User: What is the target for this antibody Fv? These are the sequences.

Target: MSHETPRSLEKDGFRAQLARYADGRVQLRSRKGTDMTPSFPGIRDAALGHLPDDTTFLDGELVVWEAGRLAFERLQQRLARRGASATAGAQTWPAHLVTGVRAGS

Starting VH and VL: VH: QVQLQESGPGLVKPSETLSVTCTVSGGSISSGRYFWGWIRQPPGKGLEWIGSILYSGSTVYNPSLKSRVTISVDTSKNQFSLKLSSVTAADTAVYYCARIGIEFDFDDGDSIFLYFDHWGQGTLVTVSS VL: DIQMTQSPSTLSASVGDSVTITCRASQSVSSELAWYQQKPGKAPKLLIYKASSLQSGVPSRFSGSGSGTEFTLTISSLQPDDFATYYCQQDDDLPLTFGQGTKLEIK

This is the structural model for those sequences.
């Protein structure tokens, strides 16, 4: 789909694939295949609660909201964190996986 | 932009199977970004969700219809289809297909938001002897 | 099943008015609420998702609010194009369910 991509989503999002496997494993991967799951500690329970229990992949954009705006810099900071730092980051800058077109600002 | 169009017989006899196919253009079912849904509206009445399907063939059905409904997908044709068996006059409705947008909030509560962001034009299916 | 009840069933108003349509859920749906507009002979069109987020291309005179069990759609400064039927839809639990609709008529 190349006709129109919202600028704010392209600027302020990070393309990702969420995988739920039949055995209960959950992975969040970048387009290049990097495993980002450790940076997003809430993702496993959320995926198990909402995705089918057979092998399923959901493509979308990772985004962070700050002060009513999409914040790519905060998303980059989230991606650099693991462990307790990732948990603290999740509370401060909650992340979302989005598949639709969003209104900007 | 994505477009959805329903097709199928507009008249079905009681006890037979209603069949509608949705053809998607301007977007790909196999992309894995969306769920794809069926909704119906009896003339002059409200909307009822029938079920949804993912590119993989995984389905979720409204329990009120689950015993009679089958939704399938053919990613090579970029289509998904509805079959509703053992129909009666109560199944007379406009049948819509729709793309389901998703927002997955996994850090601030465990929430998934589902909304029908693009709809087909609808097709009336009448169940009559 | 989560029952969605809209009020009023029919609302009469004039161009330029502001109107509010209410949707009540039989149990909390947090912010899992969308609003649709449907004109005669046409498919519904998404207006609002996540209770208050405006869909792309929808005029800013449309706004949504609420959480839990009570939600509102407000249309300020009604235009001729706004006379239609409006539906709410919850996505907190399956089956996905819609309100019965509110018909907004020209006075």
């Amino acid at each position: 789909m190349s006709h129109e991509t919202p600028r704010s989503l392209e600027k302020d999002g990070f393309r990702a694939q969420l995988a739920r496997y039949a055995d209960g494993r959950v992975q969040l991967r970048s387009r290049k295949g990097t495993d980002m799951t450790p940076s997003f500690p809430g993702i496993r329970d959320a995926a198990l609660g909402h995705l089918p229990d057979d092998t399923t992949f959901l493509d979308g954009e990772l985004v962070v909201w700050e002060a009513g705006r999409l914040a790519f810099e905060r998303l980059q900071q989230r991606l650099a964190r693991r462990g307790a730092s990732a948990t603290a980051g999740a509370q401060t800058w909650p992340a979302h996986l989005v598949t639709g077109v969003r209104a900007g600002s | 932009q994505v477009q959805l169009q329903e097709s199928g017989p507009g008249l079905v006899k009681p006890s037979e199977t209603l069949s509608v196919t949705c053809t998607v253009s301007g977007g790909s079912i196999s992309s894995g970004r969306y769920f794809w849904g069926w909704i119906r509206q009896p003339p002059g009445k409200g909307l009822e969700w029938i079920g949804s399907i993912l590119y993989s063939g995984s389905t979720v059905y409204n329990p009120s219809l689950k015993s009679r409904v089958t939704i399938s997908v053919d990613t090579s044709k970029n289509q998904f289809s509805l079959k509703l068996s053992s129909v009666t006059a109560a199944d007379t409705a406009v049948y819509y297909c729709a793309r389901i947008g998703i927002e997955f909030d996994f850090d601030d509560g465990d929430s998934i938001f589902l909304y029908f962001d693009h709809w087909g034009q609808g097709t009336l299916v009448t169940v009559s002897s | 099943d989560i029952q969605m009840t809209q009020s009023p069933s029919t609302l009469s108003a004039s161009v330029g008015d502001s109107v509010t349509i209410t949707c009540r859920a039989s149990q909390s749906v947090s912010s899992e609420l969308a609003w649709y507009q449907q004109k005669p002979g046409k498919a519904p069109k998404l207006l609002i998702y996540k209770a208050s987020s405006l869909q792309s291309g929808v005029p800013s005179r449309f706004s949504g609010s609420g959480s839990g069990t009570e939600f509102t759609l407000t249309i300020s400064s009604l235009q001729p194009d706004d006379f239609a039927t409006y539906y709410c839809q919850q996505d907190d639990d399956l089956p996905l369910t819609f309100g019965q609709g509110t018909k907004l008529e020209i006075k």

Reply: It is a Streptomyces protein containing an ATP-dependent DNA ligase family domain, and the sequence may cover just one domain. Every structure and binding effect discussed here is inferred by computation, not observed.

User: Where is the site?

Reply: It includes strand segments around target Leu58 and Leu97, a helical stretch from Gly42 to His50, and nearby loops. Numbering is sequential along each chain, so VH and VL positions follow no antibody scheme.

User: What does changing VH isoleucine 102 to lysine do?

Reply: Predicted binding is reduced. Neither the starting design nor this CDR-H3 variant settles into a reliable pose, so contacts cannot explain the result.

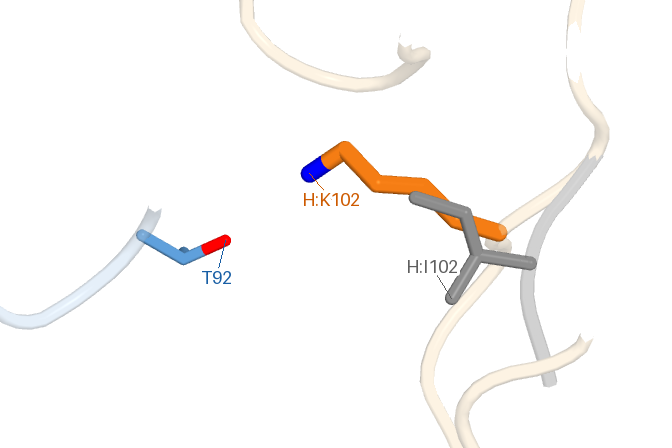
VH isoleucine 102 to lysine near target Thr92, with the old binder laid onto the new pose; in close-ups the old side chain is gray, the new one orange and target residues blue. Dashes in these pictures mark polar contacts in a single prediction; only those that persist from model to model count as bonds in the text.

User: And VH aspartate 107 to tyrosine?

Reply: The calculation disfavors it. An aromatic ring replaces a negative charge in CDR-H3, but the placement is uncertain both before and after. The starting design remains the parent.

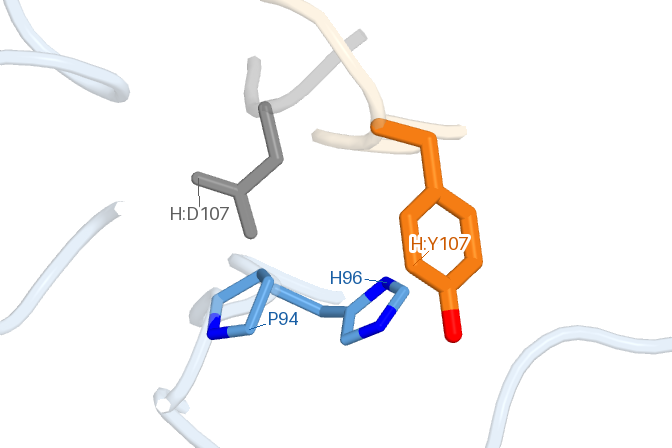
VH aspartate 107 to tyrosine near target Pro94 and His96, with the old binder laid onto the new pose.

User: What about VH glycine 32 to serine?

Reply: Predicted binding is improved, and this variant becomes the parent. A well-defined pose appears, with Ser32 of CDR-H1 resting against target Phe57 and making a backbone-to-backbone hydrogen bond with target Asp59. Serine is less flexible than glycine, so it may steady the loop in a shape suited to that strand.

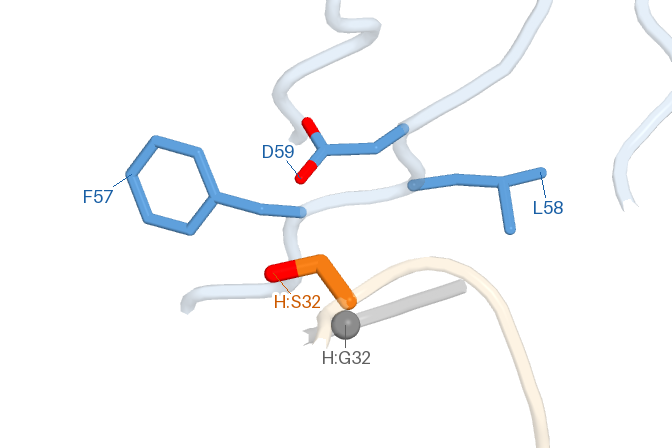
VH glycine 32 to serine, with target Phe57, Leu58 and Asp59.

User: How do VH isoleucine 102 to phenylalanine and serine 111 to glycine fare together?

Reply: The modelled interaction gets stronger, and both changes are carried forward. VH Ile102 lies against target Leu58 and Thr99. Phe102 keeps Leu58, reaches Leu97 and Val98, and preserves the hydrogen bonds from its backbone to Thr99. VH position 111 only grazes target His50 either way.

Elsewhere, VH Ser32 and Phe35 gain contact with target Leu58, and VH Phe106 with Leu97. VH Arg33, Tyr34 and Asp110 lose contact with target Thr99, Gly100 and Ala46, respectively. The larger ring plausibly covers the hydrophobic strands better, but neither change is tested alone.

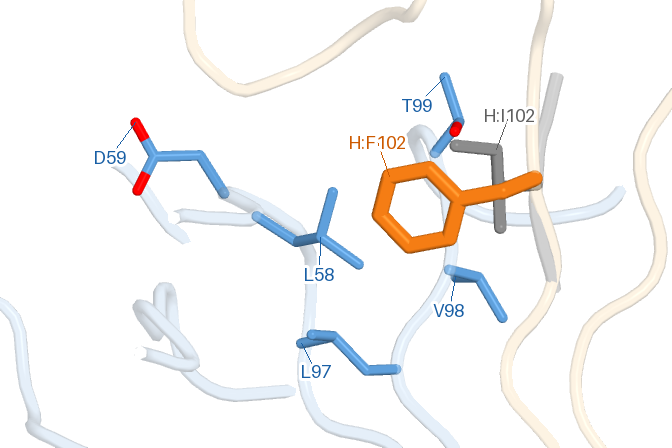
VH isoleucine 102 to phenylalanine, with target Leu58, Asp59, Leu97, Val98 and Thr99.

User: What happens with VH phenylalanine 104 to arginine?

Reply: Predicted binding is sharply reduced. In the parent, Phe104 nestles among target Leu18, Ala46, Ala47 and Leu97, and its backbone hydrogen-bonds to that of Leu97. Arginine leaves no dependable pose, probably because these nonpolar surroundings accommodate a charge poorly.

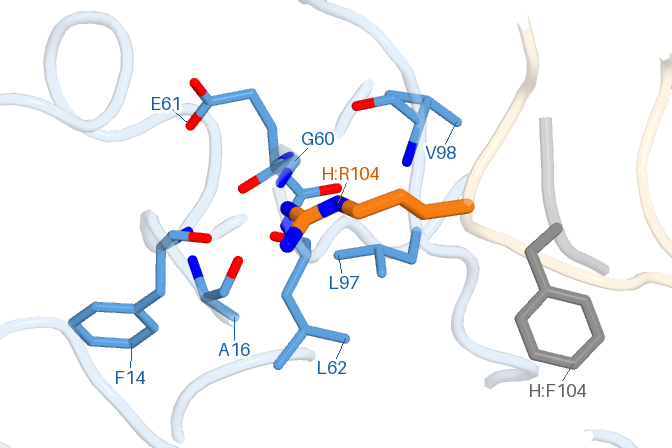
VH phenylalanine 104 to arginine, laid onto the parent's pose, with target residues including Leu62, Leu97 and Val98.

User: And VH serine 30 to aspartate?

Reply: This is favored by the calculation and becomes the new parent. Neither residue makes a lasting target contact, so the effect appears indirect. VH Tyr55 in CDR-H2 now lies against target Pro52, Thr56 and Leu58, while VH Ser32 loses its packing against target Asp59 and VH Ser58 its hydrogen bond to target Asp54. A shift in how the loops sit may be responsible.

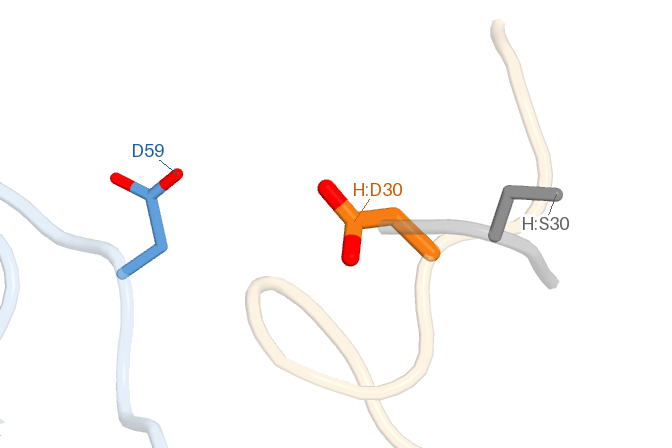
VH serine 30 to aspartate, with target Asp59.

User: What about VH leucine 54 to phenylalanine with valine 60 to isoleucine?

Reply: The modelled interaction gets much weaker. Neither CDR-H2 position has a stable target contact in the parent. Phe54 now meets target Thr55, while Ile60 still makes none. VH Arg33 gains contact with target Asp59, and VH Ser58 and Tyr115 hydrogen-bond to target Asp54 and Thr99, respectively. However, VH Tyr55 comes away from target Pro52, Thr56 and Leu58, which may outweigh those gains.

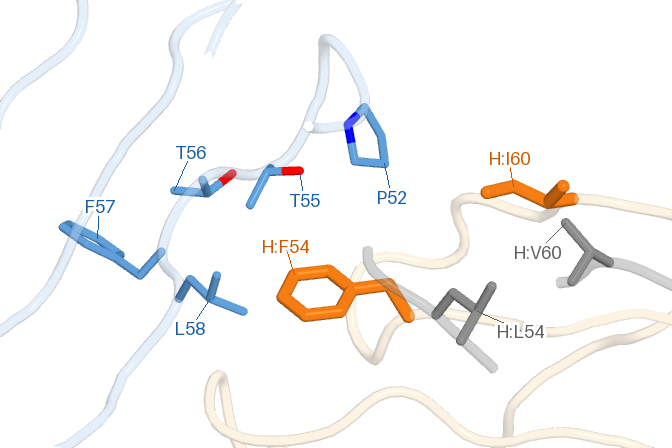
VH leucine 54 to phenylalanine and valine 60 to isoleucine, with target Pro52 and Thr55 through Leu58.

User: And VH leucine 54 to phenylalanine alone?

Reply: Predicted binding is reduced, though less than with the pair. The ring only brushes target Thr56 and Phe57. VH Arg33 again meets target Asp59, and VH Tyr55 loses the same contacts. Extra bulk at 54 seems to displace its neighbor, and the comparison suggests that Ile60 adds a cost in the pair.

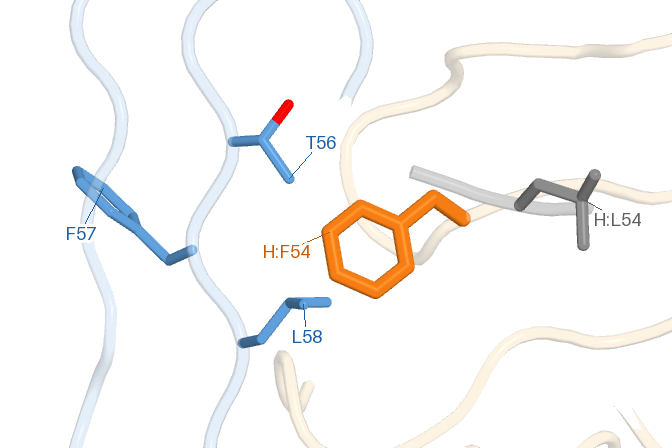
VH leucine 54 to phenylalanine, with target Thr56, Phe57 and Leu58.

User: What comes of VH tyrosine 34 to phenylalanine plus isoleucine 112 to tyrosine?

Reply: The calculation strongly disfavors them. In the parent, VH Tyr34 leans on target Thr99, and VH Ile112 lightly touches target His50, Leu51 and Leu58. The variant has no trustworthy pose. The missing hydroxyl at 34, the added bulk at 112, or both could be responsible.

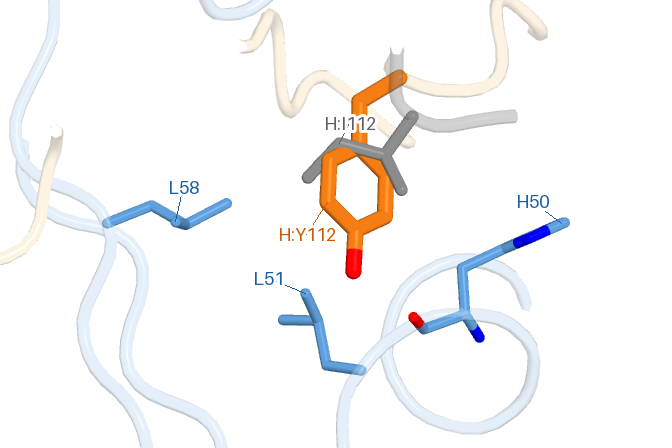
VH isoleucine 112 to tyrosine, laid onto the parent's pose, with target His50, Leu51 and Leu58.

User: How about VH phenylalanine 106 to aspartate?

Reply: The modelled interaction becomes far weaker. Phe106 sits in a largely hydrophobic pocket formed by target Phe40, Ile43, Leu62, Ala95, His96 and Leu97. With aspartate, the pose becomes uncertain. A short carboxylate would probably leave that space underfilled and be costly to shield from water.

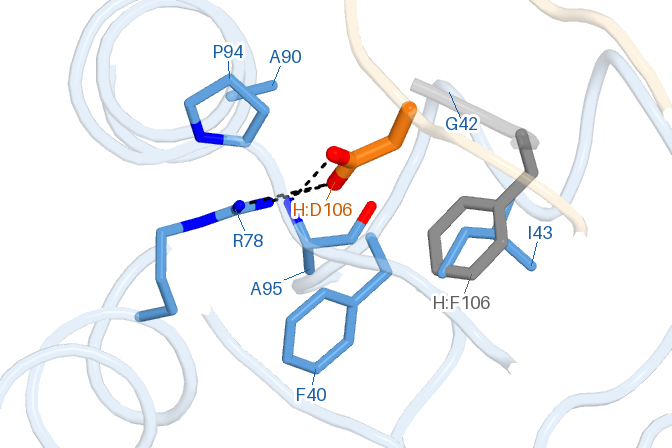
VH phenylalanine 106 to aspartate, with target residues including Phe40, Ile43 and Ala95.

User: And VH leucine 54 to phenylalanine with aspartate 110 to alanine?

Reply: Predicted binding is reduced. VH Asp110 hydrogen-bonds through its backbone to target His50, whereas Ala110 merely skims it. VH Phe54 grazes target Pro52. VH Tyr55 trades target Pro52 and Leu58 for Phe57, VH Ser58 regains its bond to target Asp54, and VH Phe106 loses target Leu97. Since Phe54 alone is also disfavored, alanine's own effect is unclear.

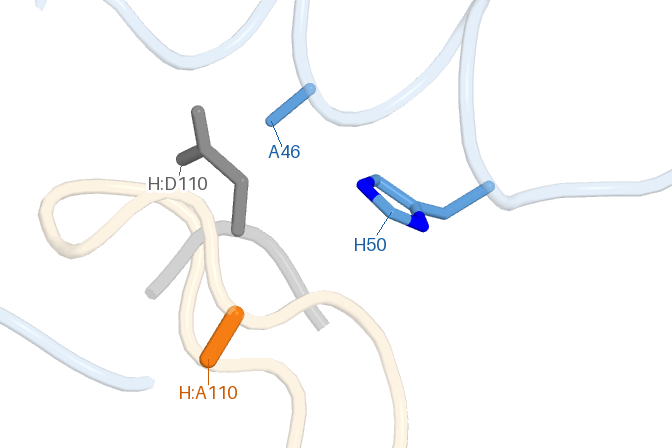
VH aspartate 110 to alanine, with target Ala46 and His50.

User: What about VH valine 60 to isoleucine with phenylalanine 116 to alanine?

Reply: This pair is heavily disfavored by the calculation. Neither position holds onto the target in the parent, yet the variant cannot be placed reliably. Lost contacts at these positions cannot explain that. Removing a ring at the base of CDR-H3 might undermine the Fv's own packing, but Ile60 could also contribute.

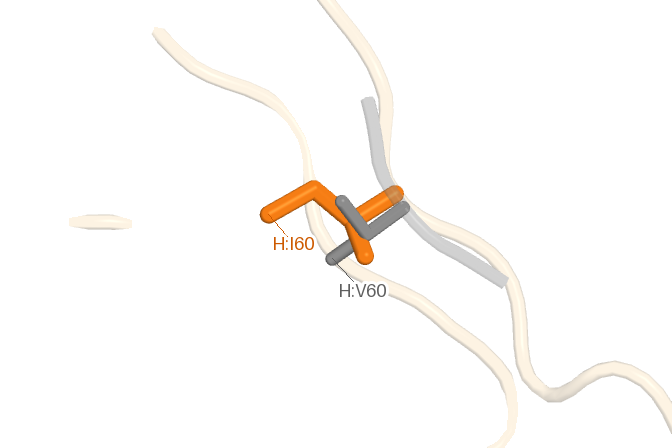
VH valine 60 to isoleucine, laid onto the parent's pose, with no target residue close enough to draw.

User: What does VH tyrosine 34 to arginine do?

Reply: Predicted binding is greatly reduced. The parent's ring rests on target Thr99, and with arginine no clear pose remains. A flexible, charged chain may be unable to reproduce tyrosine's fit there or its support of CDR-H1.

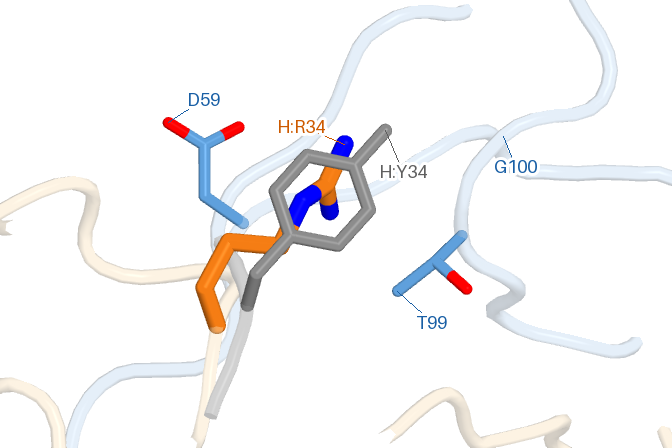
VH tyrosine 34 to arginine, laid onto the parent's pose, with target Asp59, Thr99 and Gly100.

User: And VH phenylalanine 35 to leucine with isoleucine 112 to leucine?

Reply: The modelled interaction gets weaker. VH Phe35 contacts target Leu58, but Leu35 makes no consistent contact. VH Leu112 keeps isoleucine's light touch on target His50, Leu51 and Leu58. VH Arg33 gains target Asp59, while VH Tyr55 loses target Pro52. The smaller side chain at 35 may fall short, though the changes are not separated.

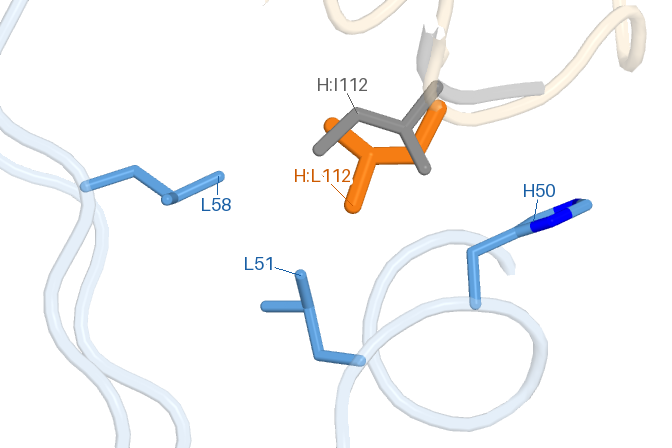
VH isoleucine 112 to leucine, with target His50, Leu51 and Leu58.

User: How do VH phenylalanine 35 to threonine and phenylalanine 104 to glutamate fare?

Reply: Predicted binding is reduced by a wide margin. The variant removes the ring against target Leu58 and the one among target Leu18, Ala46, Ala47 and His50, and its pose is unresolved. As with arginine, a charge at VH 104 probably suits that mostly nonpolar recess poorly, but Thr35 may share the cost.

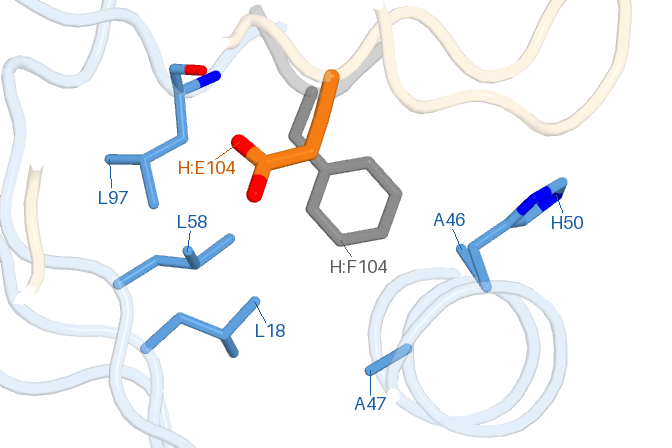
VH phenylalanine 104 to glutamate, laid onto the parent's pose, with target residues including Leu18, Ala46, Ala47 and His50.

User: What about VH tyrosine 34 to leucine with glycine 111 to leucine?

Reply: The calculation disfavors this strongly. The parent has VH Tyr34 on target Thr99 and VH Gly111 just touching target His50, while the variant finds no convincing pose. Position 34 may need tyrosine specifically, or leucine may crowd the CDR-H3 loop at 111.

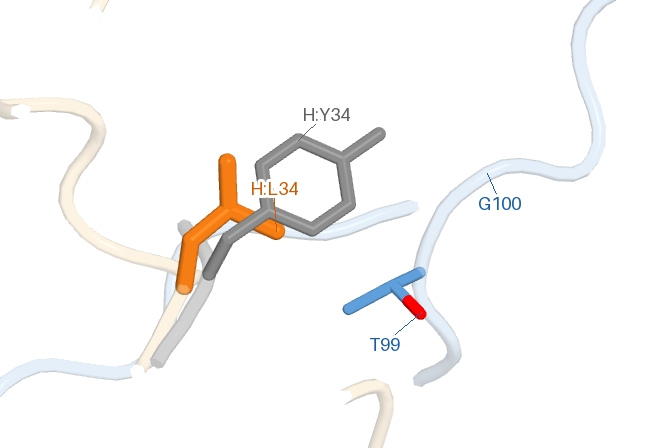
VH tyrosine 34 to leucine, laid onto the parent's pose, with target Thr99 and Gly100.

User: And VH serine 32 to valine?

Reply: The modelled interaction is weaker. Valine keeps contact with target Phe57 and presses against Asp59, but serine's backbone hydrogen bond to Asp59 disappears. VH Arg33 also meets Asp59, while VH Tyr55 loses target Pro52 and Leu58. This position seems to suit a residue less flexible than glycine but less bulky than branched valine.

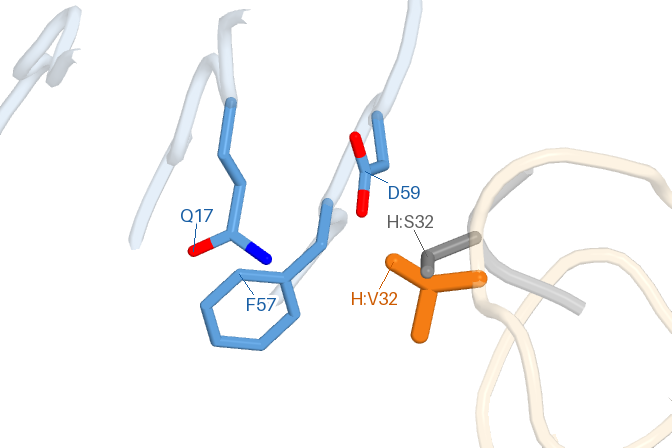
VH serine 32 to valine, with target Gln17, Phe57 and Asp59.

User: Which design comes out best overall?

Reply: The current parent, which carries VH serine 30 to aspartate, glycine 32 to serine, isoleucine 102 to phenylalanine and serine 111 to glycine, with VL unaltered. Its predicted binding is greatly improved over the start, and its interface is modelled with confidence.

Final VH and VL: VH: QVQLQESGPGLVKPSETLSVTCTVSGGSIDSSRYFWGWIRQPPGKGLEWIGSILYSGSTVYNPSLKSRVTISVDTSKNQFSLKLSSVTAADTAVYYCARIGFEFDFDDGDGIFLYFDHWGQGTLVTVSS VL: DIQMTQSPSTLSASVGDSVTITCRASQSVSSELAWYQQKPGKAPKLLIYKASSLQSGVPSRFSGSGSGTEFTLTISSLQPDDFATYYCQQDDDLPLTFGQGTKLEIK

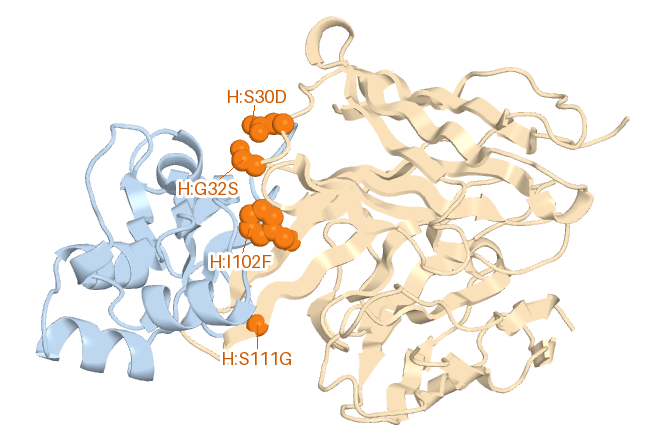
The whole final complex, with the target pale blue, the binder pale orange and side chains that differ from the start as orange spheres.

User: So what does this target want from a binder?

Reply: The predictions favor an aromatic CDR-H3 running along the target's Leu97 to Thr99 strand. VH Phe102 covers target Leu58, Leu97 and Val98, VH Phe104 fills the recess by target Leu18 and Ala47, and VH Phe106 occupies the pocket by target Phe40, Ile43 and Leu62. Backbone hydrogen bonds from VH 102 and 104 hold the loop against the strand.

Acidic residues supply polar contacts alongside: VH Asp105 hydrogen-bonds to target His96, and VH Asp107 forms a salt bridge with target Arg78. In the other loops, the calculation favors small Ser32 beside target Phe57 and Asp59, Tyr34 on target Thr99, Phe35 and Tyr55 around target Leu58, and Asp30 in an apparently indirect role. VH Arg33 sits near the like charge of target Arg15, but no variant tests replacing it.

The predictions argue against charges at VH 104 and 106, replacing VH Tyr34, and extra bulk at VH 32 or 54 that draws Tyr55 away from the target.